The target is a putative bacterial endonuclease: MERSYYVYLLANANNRVLYTGVTNNLKRRLFEHKRGLVEGFTKKYRVHKLVYFEETNDVNTAIAREKEIKGWIRAKKNALVEKENSGWSDLSKGWEVDSSLPEK

The starting design is a nanobody, numbered sequentially along its chain like the target: EVQLVESGGGLVQPGGSLTLSCAASGFAVSSARMAWYRQAPGKKRELVAGIIDASLPYYDDSVKGRFTISRDNAKNSVYLQMNSLRAEDTAVYYCARRELTPSGRVEDVWGQGTLVTVSS

In silico complex, binder last:
């Protein structure tokens, strides 16, 4: 089975802060971000809302795309999100990732 | 030739239900990233629902719990079941295949659209 790779953007609740990432398991990665299991920027600034992603079976395409997007000015990142998600909805809402351990 | 043909749109009352179909040709829906979009008058085309990893659906907040995306590989088709329809769901609905190419571009294939009107 070919592996899938994802380039994704996370936003905080008011959409002022964006994070760009790449992963081979988008569902698990979102679980990790939302549970604070990823140290650093996204945990510190509560950047957990999945507002955009792209899928490819080519790891080099995914890595290059993530680097490209990270280098964009904010207006260009906004335009990418808003092309298909002008409401800045959380695309991961309702995934099983938020049904794991409830707290503690 | 790759083609997507939407059908099943029409006039429906608020609270009603409608099933949209997307028949694909030129590729297998089982191996593609398929999504539904909609465009209301005066608005941008917006994501409604899609499928990733062959089986994981995702939805815009405005339709979560009311709409269900599904796929029938034997008919090479994708469906959107729309329940509890509201006036704000009125739009032209499009089926699409999206791919990120090795050159770093998202390549989209779109159908012609099917009109859904929710009106009393």
């Amino acid at each position: 089975m070919e592996r899938s790779y994802y380039v994704y953007l996370l936003a905080n609740a008011n959409n002022r802060v964006l994070y760009t990432g790449v992963t081979n398991n988008l569902k698990r990665r979102l679980f990790e971000h939302k549970r604070g299991l990823v140290e650093g920027f996204t945990k510190k600034y509560r950047v957990h809302k999945l507002v955009y992603f792209e899928e490819t079976n080519d790891v080099n395409t995914a890595i290059a795309r993530e680097k490209e997007i990270k280098g964009w000015i904010r207006a260009k990142k906004n335009a990418l999100v808003e092309k298909e998600n002008s409401g800045w909805s959380d695309l991961s809402k309702g995934w099983e990732v938020d049904s794991s351990l409830p707290e503690k | 030739e790759v083609q997507l043909v939407e059908s099943g749109g029409g006039l429906v009352q608020p609270g009603g239900s409608l099933t949209l179909s997307c028949a694909a040709s030129g590729f297998a829906v089982s191996s593609a990233r398929m999504a539904w979009y909609r465009q209301a008058p005066g608005k941008k085309r917006e994501l409604v629902a899609g499928i990733i990893d062959a089986s994981l659906p995702y939805y815009d907040d405005s339709v979560k719990g009311r709409f269900t995306i599904s796929r029938d590989n034997a008919k090479n088709s994708v469906y959107l079941q729309m329940n509890s329809l509201r006036a704000e769901d009125t739009a032209v609905y499009y089926c699409a295949r999206r791919e990120l190419t090795p050159s770093g571009r998202v390549e989209d294939v779109w159908g012609q659209g099917t009109l859904v009107t929710v009106s009393s």

All structures and outcomes here are computed predictions, and none has been measured in an experiment.

## Candidate 1: G104L

What happens when Gly104, in the binder's CDR3 loop, becomes a leucine? The starting design, which is the running best, cannot be placed reliably on the target, so the glycine has no contacts to go by.

The candidate ranks lower, and its placement is also uncertain. Leucine may restrict a backbone shape that glycine allows, but no contacts confirm this.

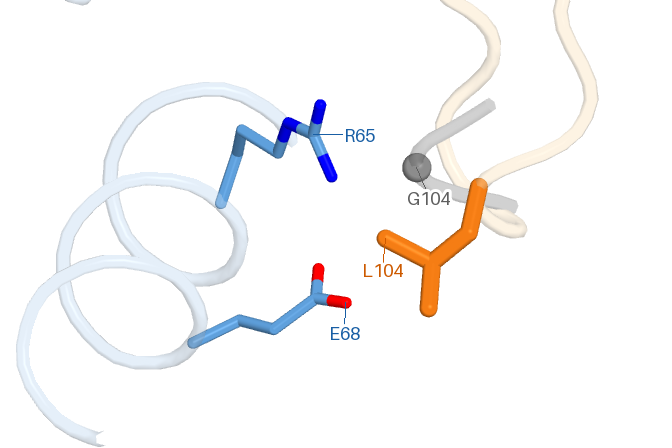
G104L, with the old residue in gray, the new side chain in orange and the target's Arg65 and Glu68 in blue. The close-ups each come from a single predicted structure, whose polar contacts are dashed; the description keeps to bonds found in a majority of the models.

## Candidate 2: L56I

Does it matter where a side chain branches? Isoleucine replaces the binder's Leu56, a CDR2 residue with no established partner on the target.

The edit is predicted to be deleterious. The branch now sits closer to the backbone, but without a dependable complex the cause of the drop stays open.

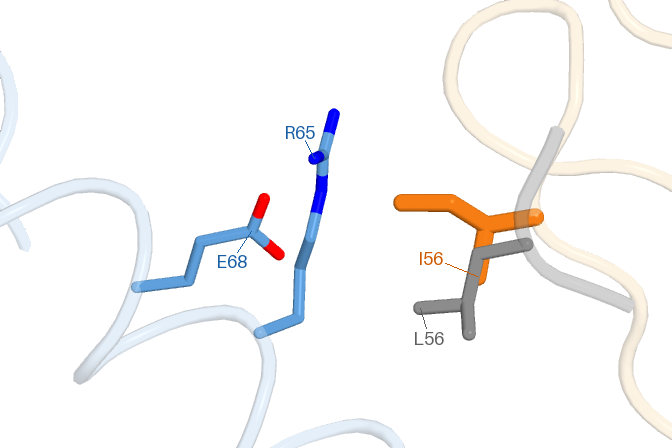
L56I on superimposed binders, with the target's Arg65 and Glu68.

## Candidate 3: R33L

How does CDR1 respond to trading a positive charge for a hydrophobic side chain? The binder's Arg33, whose contacts are unresolved, becomes leucine.

This ranks lower than the running best. The nanobody still has no settled position, so contacts cannot explain the result.

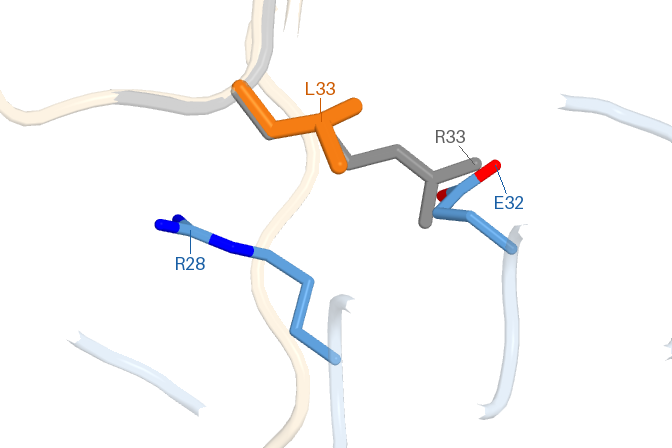
R33L on superimposed binders, beside the target's Arg28 and Glu32.

## Candidate 4: R98N

What if the binder's Arg98, near the start of CDR3 and without a clear partner, becomes a shorter, uncharged asparagine?

The predicted effect is deleterious. Both reach and charge are lost, and the modelled complex is too uncertain to show whether either is responsible.

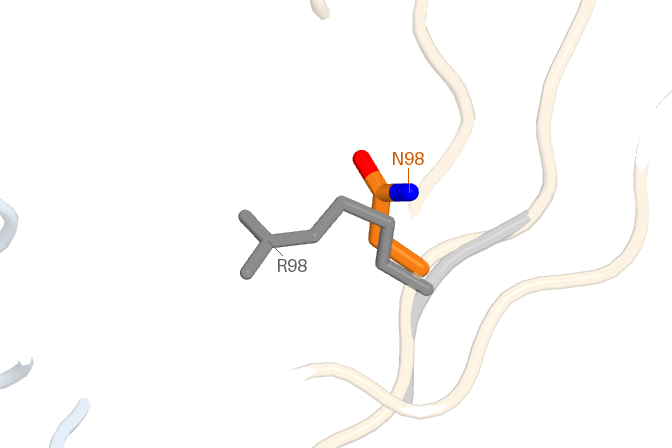
R98N on superimposed binders, with no target residue near enough to draw.

## Candidate 5: L56H

Would a polar ring suit CDR2? Histidine takes the place of the binder's Leu56, for which no contacts can be assigned.

It ranks lower, again without a trustworthy placement. Lost hydrophobicity cannot be the whole story at this position, since isoleucine also falls behind leucine.

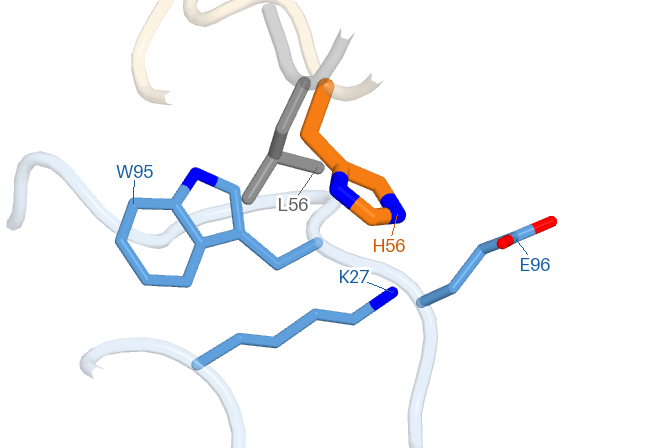
L56H with the target's Lys27, Trp95 and Glu96.

## Candidate 6: V106D

What does a negative charge do at binder position 106? Aspartate replaces this small hydrophobic CDR3 valine, whose partners are undetermined.

The edit is predicted to be deleterious. Aspartate is costly to shield from water, but no reliable interface shows whether that matters here.

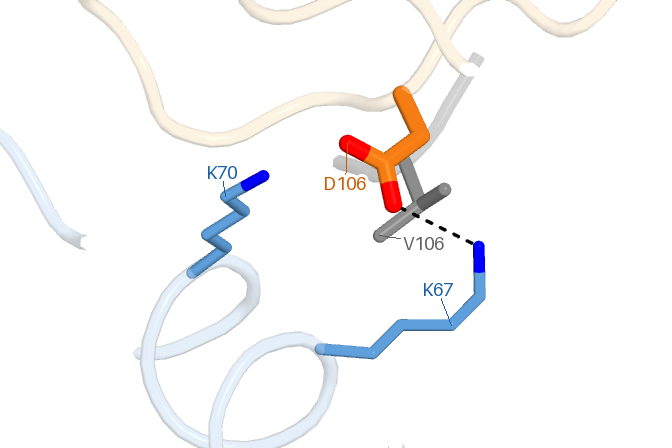
V106D on superimposed binders, near the target's Lys67 and Lys70.

## Candidate 7: L56Y

How does a large aromatic side chain fare in CDR2? The binder's Leu56, still without defined contacts, becomes tyrosine.

Tyrosine ranks lower, and the binding arrangement remains unresolved. Leucine has now outranked an isomer and two different rings, for reasons the structures do not reveal.

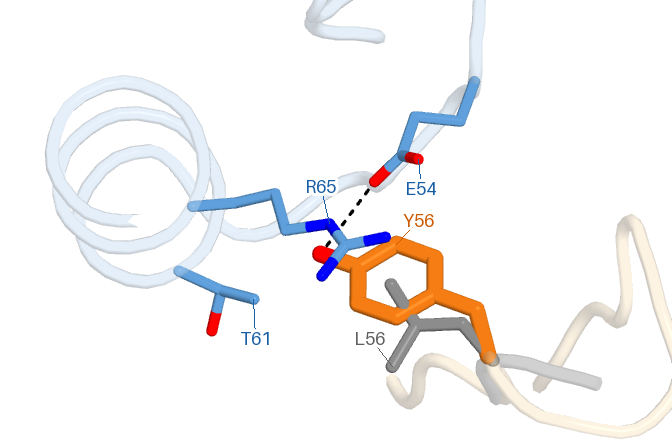
L56Y on superimposed binders, with the target's Glu54, Thr61 and Arg65.

## Candidate 8: P102E

What comes of exchanging a rigid proline for a flexible, acidic glutamate? The binder's Pro102 lies in the middle of CDR3, with no known neighbors on the target.

The candidate ranks lower and offers no credible contacts to explain why. The starting design remains the running best.

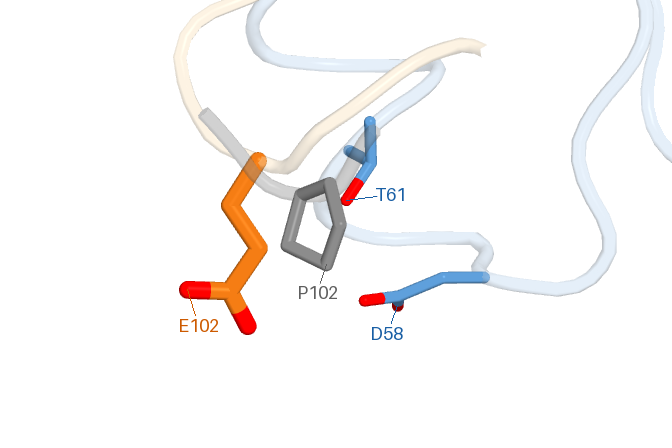
P102E beside the target's Asp58 and Thr61.

## Candidate 9: D108Y

What if an acid near the end of CDR3 gives way to an aromatic ring? The binder's Asp108, with no assignable contacts, becomes tyrosine.

This edit is predicted to be strongly beneficial. The nanobody now takes a well-defined position, with Tyr108 lying against the target's Glu84 and hydrogen bonding to it. An aspartate here would probably repel that glutamate, whereas tyrosine offers a hydrogen bond donor and a broad surface. D108Y is carried forward in the new running best.

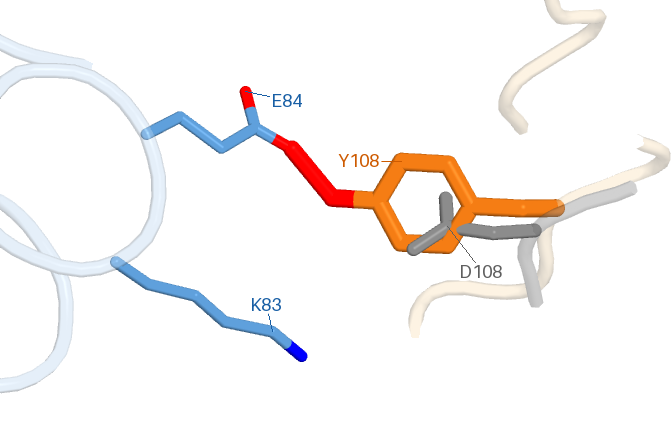
D108Y with the target's Lys83 and Glu84.

## Candidate 10: S55G

Does the binder need the side chain of Ser55? This CDR2 residue makes no consistent contact with the target, and here it becomes glycine.

The edit is predicted to be neutral. Glycine makes no lasting contact either, although bonds shift elsewhere. The binder's Asp53 gains a hydrogen bond to the target's Ser4, while binder residues Glu46, Leu47 and Asp60 lose theirs to the target's Ser86, Glu84 and Ser89, respectively. The serine side chain seems dispensable, but the running best stays as it is.

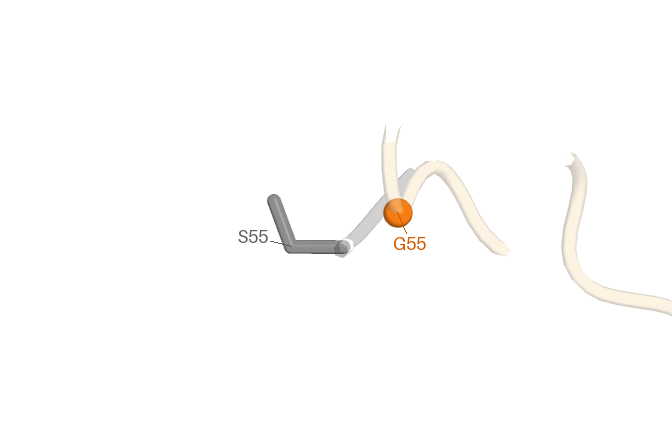
S55G, with no target residue close enough to show.

## Candidate 11: P57W

How does tryptophan compare with the binder's Pro57, a CDR2 residue whose backbone hydrogen bonds to the target's Trp95?

It ranks far lower, and the complex is no longer predicted with confidence. Tryptophan could in principle make the same backbone bond, so the likely trouble is its bulk or the loss of proline's hold on the loop's shape.

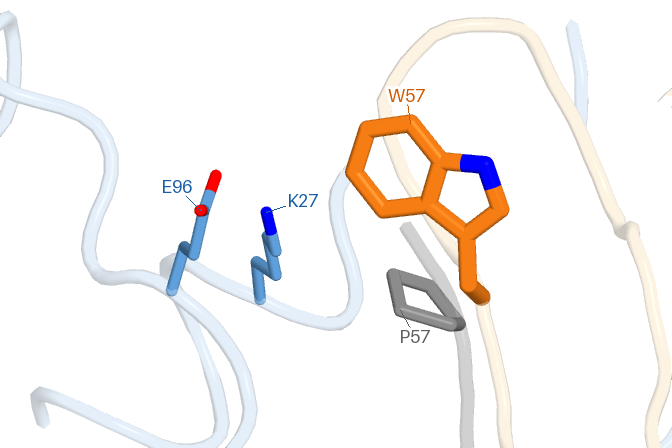
P57W near the target's Lys27 and Glu96.

## Candidate 12: R98H

What changes when histidine replaces the binder's Arg98? In the running best, this CDR3 arginine hydrogen bonds to the target's Tyr52 and the backbone of Phe53, and forms a salt bridge with Glu84.

The edit is predicted to be strongly deleterious, and the nanobody loses its defined placement. Histidine is shorter and mostly uncharged, so it probably cannot link those partners. Asparagine, tried earlier, has similar limitations.

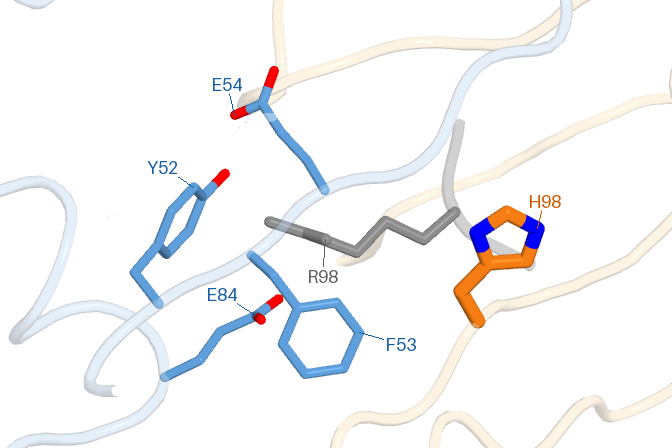
R98H among the target's Tyr52, Phe53, Glu54 and Glu84.

## Candidate 13: P102H

Does histidine make a difference at the binder's Pro102, which only grazes the target's Asp58 and Thr61?

The ranking is essentially unchanged, and the edit is not kept. Histidine brushes the same residues just as lightly, suggesting a peripheral position. That need not mean anything goes, since glutamate here ranks lower in the starting design.

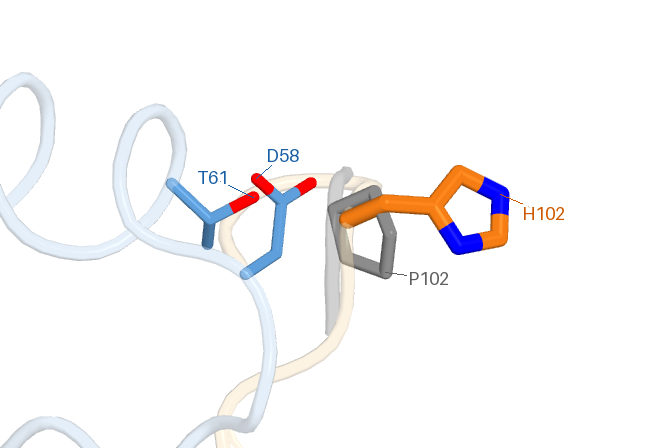
P102H beside the target's Asp58 and Thr61.

## Candidate 14: Y58L

Is a ring or an aliphatic side chain the better fit at binder position 58? Leucine replaces this CDR2 tyrosine, which rests against the target's Phe53 and Leu91.

Leucine ranks far lower, leaving no reliable binding arrangement. Hydrophobicity alone appears insufficient, and the patch may need the reach and flat face of the ring.

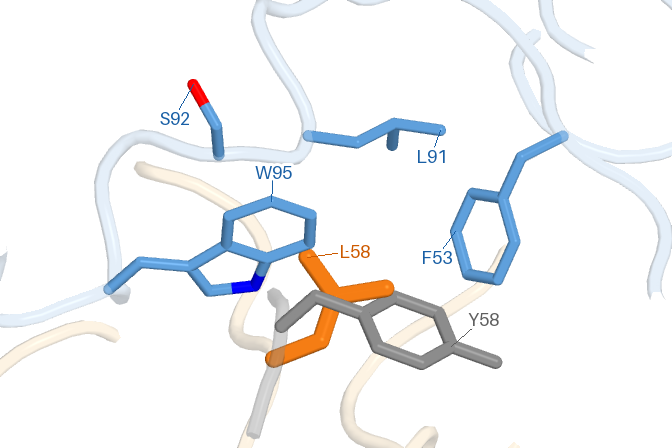
Y58L with the target's Phe53, Leu91, Ser92 and Trp95.

## Candidate 15: L100S

What does a small polar serine do in place of the binder's Leu100? This CDR3 leucine nestles against the target's Glu54, Thr56, Thr61 and Arg65, while its backbone hydrogen bonds to Thr56 and to the backbone of Glu55.

The predicted effect is strongly deleterious. Ser100 touches Glu55 and hydrogen bonds to its backbone, but the wider packing is gone, and a new salt bridge from the binder's Arg33 to Glu55 does not make up for it. Leucine likely fills a space lined by the carbon-rich parts of these polar residues, which serine is too small to occupy.

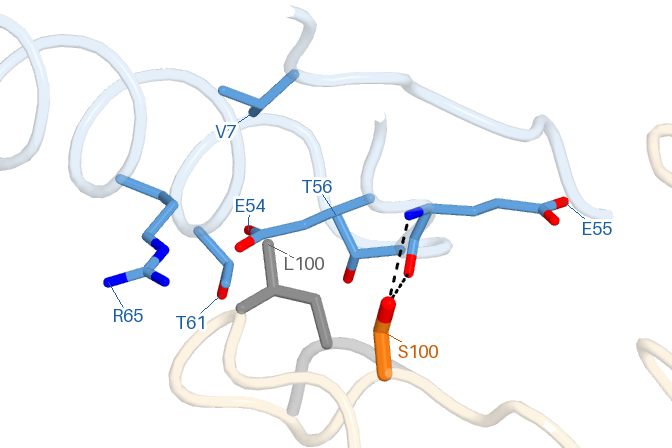
L100S with the target's Val7, Glu54, Glu55, Thr56, Thr61 and Arg65.

## Candidate 16: R33L

How does R33L fare with Tyr108 in place? The binder's Arg33, in CDR1, now leans on the target's Phe53 and hydrogen bonds to its backbone.

The candidate ranks higher and becomes the running best. Leu33 packs against the target's Phe53 and Glu55. The gain comes even though binder framework residues Lys44, Glu46 and Leu47 lose hydrogen bonds to the target's Glu82, Ser86 and Glu84, respectively.

The same edit ranks lower in candidate 3, and the two backgrounds differ only by D108Y. A compact hydrophobic side chain plausibly suits Phe53, but pays off only once the nanobody is positioned against it.

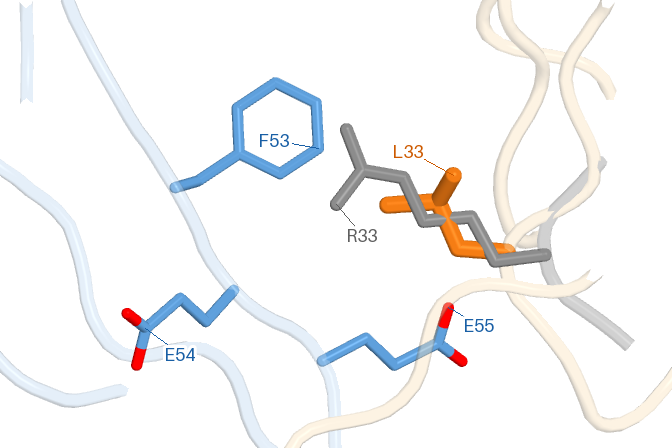
R33L with the target's Phe53, Glu54 and Glu55.

## Candidate 17: D53S

What happens when a hydroxyl replaces a carboxylate in CDR2? The binder's Asp53, in only glancing contact with the target's Tyr6, becomes serine.

The edit is predicted to be beneficial and joins the running best. Ser53 hydrogen bonds to the target's Ser4, Tyr6 and Glu55, and its backbone also bonds to Glu55. Farther away, the binder's Asp61 gains a salt bridge with the target's Lys93. Glu55 probably disfavors a neighboring acid, while a small hydroxyl can approach and donate a hydrogen bond.

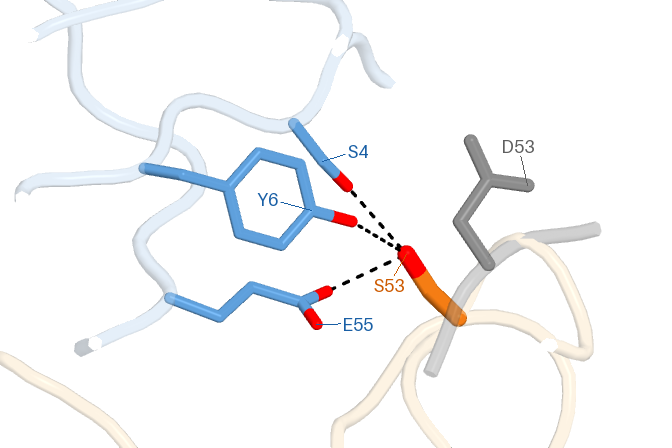
D53S among the target's Ser4, Tyr6 and Glu55.

## Candidate 18: Y58R

Would a long, positively charged arginine suit the place of the binder's Tyr58, which still sits against the target's Phe53 and Leu91?

It ranks far lower, and the nanobody's position becomes uncertain. A charge is likely a poor match for this hydrophobic patch. Together with the leucine result, this points to a preference for tyrosine's aromatic shape.

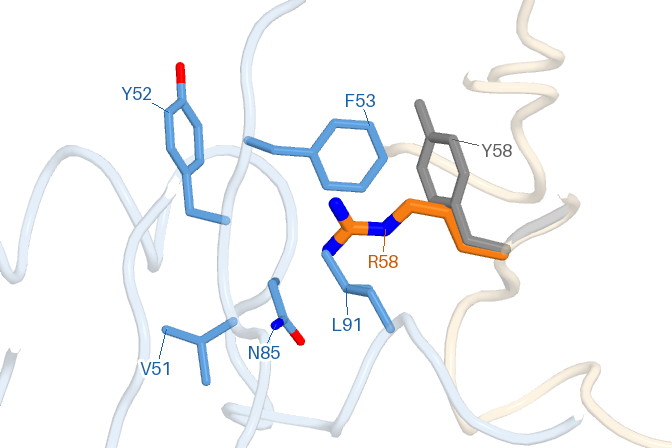
Y58R on superimposed binders, with the target's Val51, Tyr52, Phe53, Asn85 and Leu91.

## What the predictions favor

The best design overall is candidate 17, which carries R33L+D53S+D108Y and ranks far higher than the start, with a confidently modelled interface.

Its sequence is: EVQLVESGGGLVQPGGSLTLSCAASGFAVSSALMAWYRQAPGKKRELVAGIISASLPYYDDSVKGRFTISRDNAKNSVYLQMNSLRAEDTAVYYCARRELTPSGRVEYVWGQGTLVTVSS

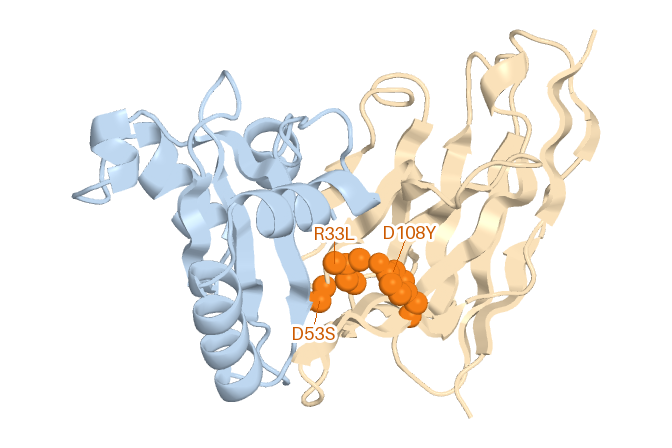
The whole final complex, with the target in pale blue, the binder in pale orange and the side chains of R33L+D53S+D108Y as orange spheres.

The predictions favor a binder that covers the target's strand from Tyr52 to Thr56 with well-fitted hydrophobic side chains. On the binder, that means leucine at 33 and an aromatic tyrosine at 58, both against the target's Phe53, and leucine at 100, packing between the strand and a helix while its backbone pairs with Glu55. Proline at binder position 57 appears to support the neighboring contact with the target's Trp95.

The target's glutamates favor hydrogen bond donors or positive charge. Glu84 is met by the binder's long, charged Arg98 and by Tyr108 and framework Tyr37, while Glu55 suits a small hydroxyl at binder position 53. Binder positions 55 and 102 seem to contribute little direct contact.

For predicted binding, the things to avoid on the binder are acids at 53 and 108, shorter side chains at 98 and 100, a bulky replacement for Pro57 and the loss of the ring at 58.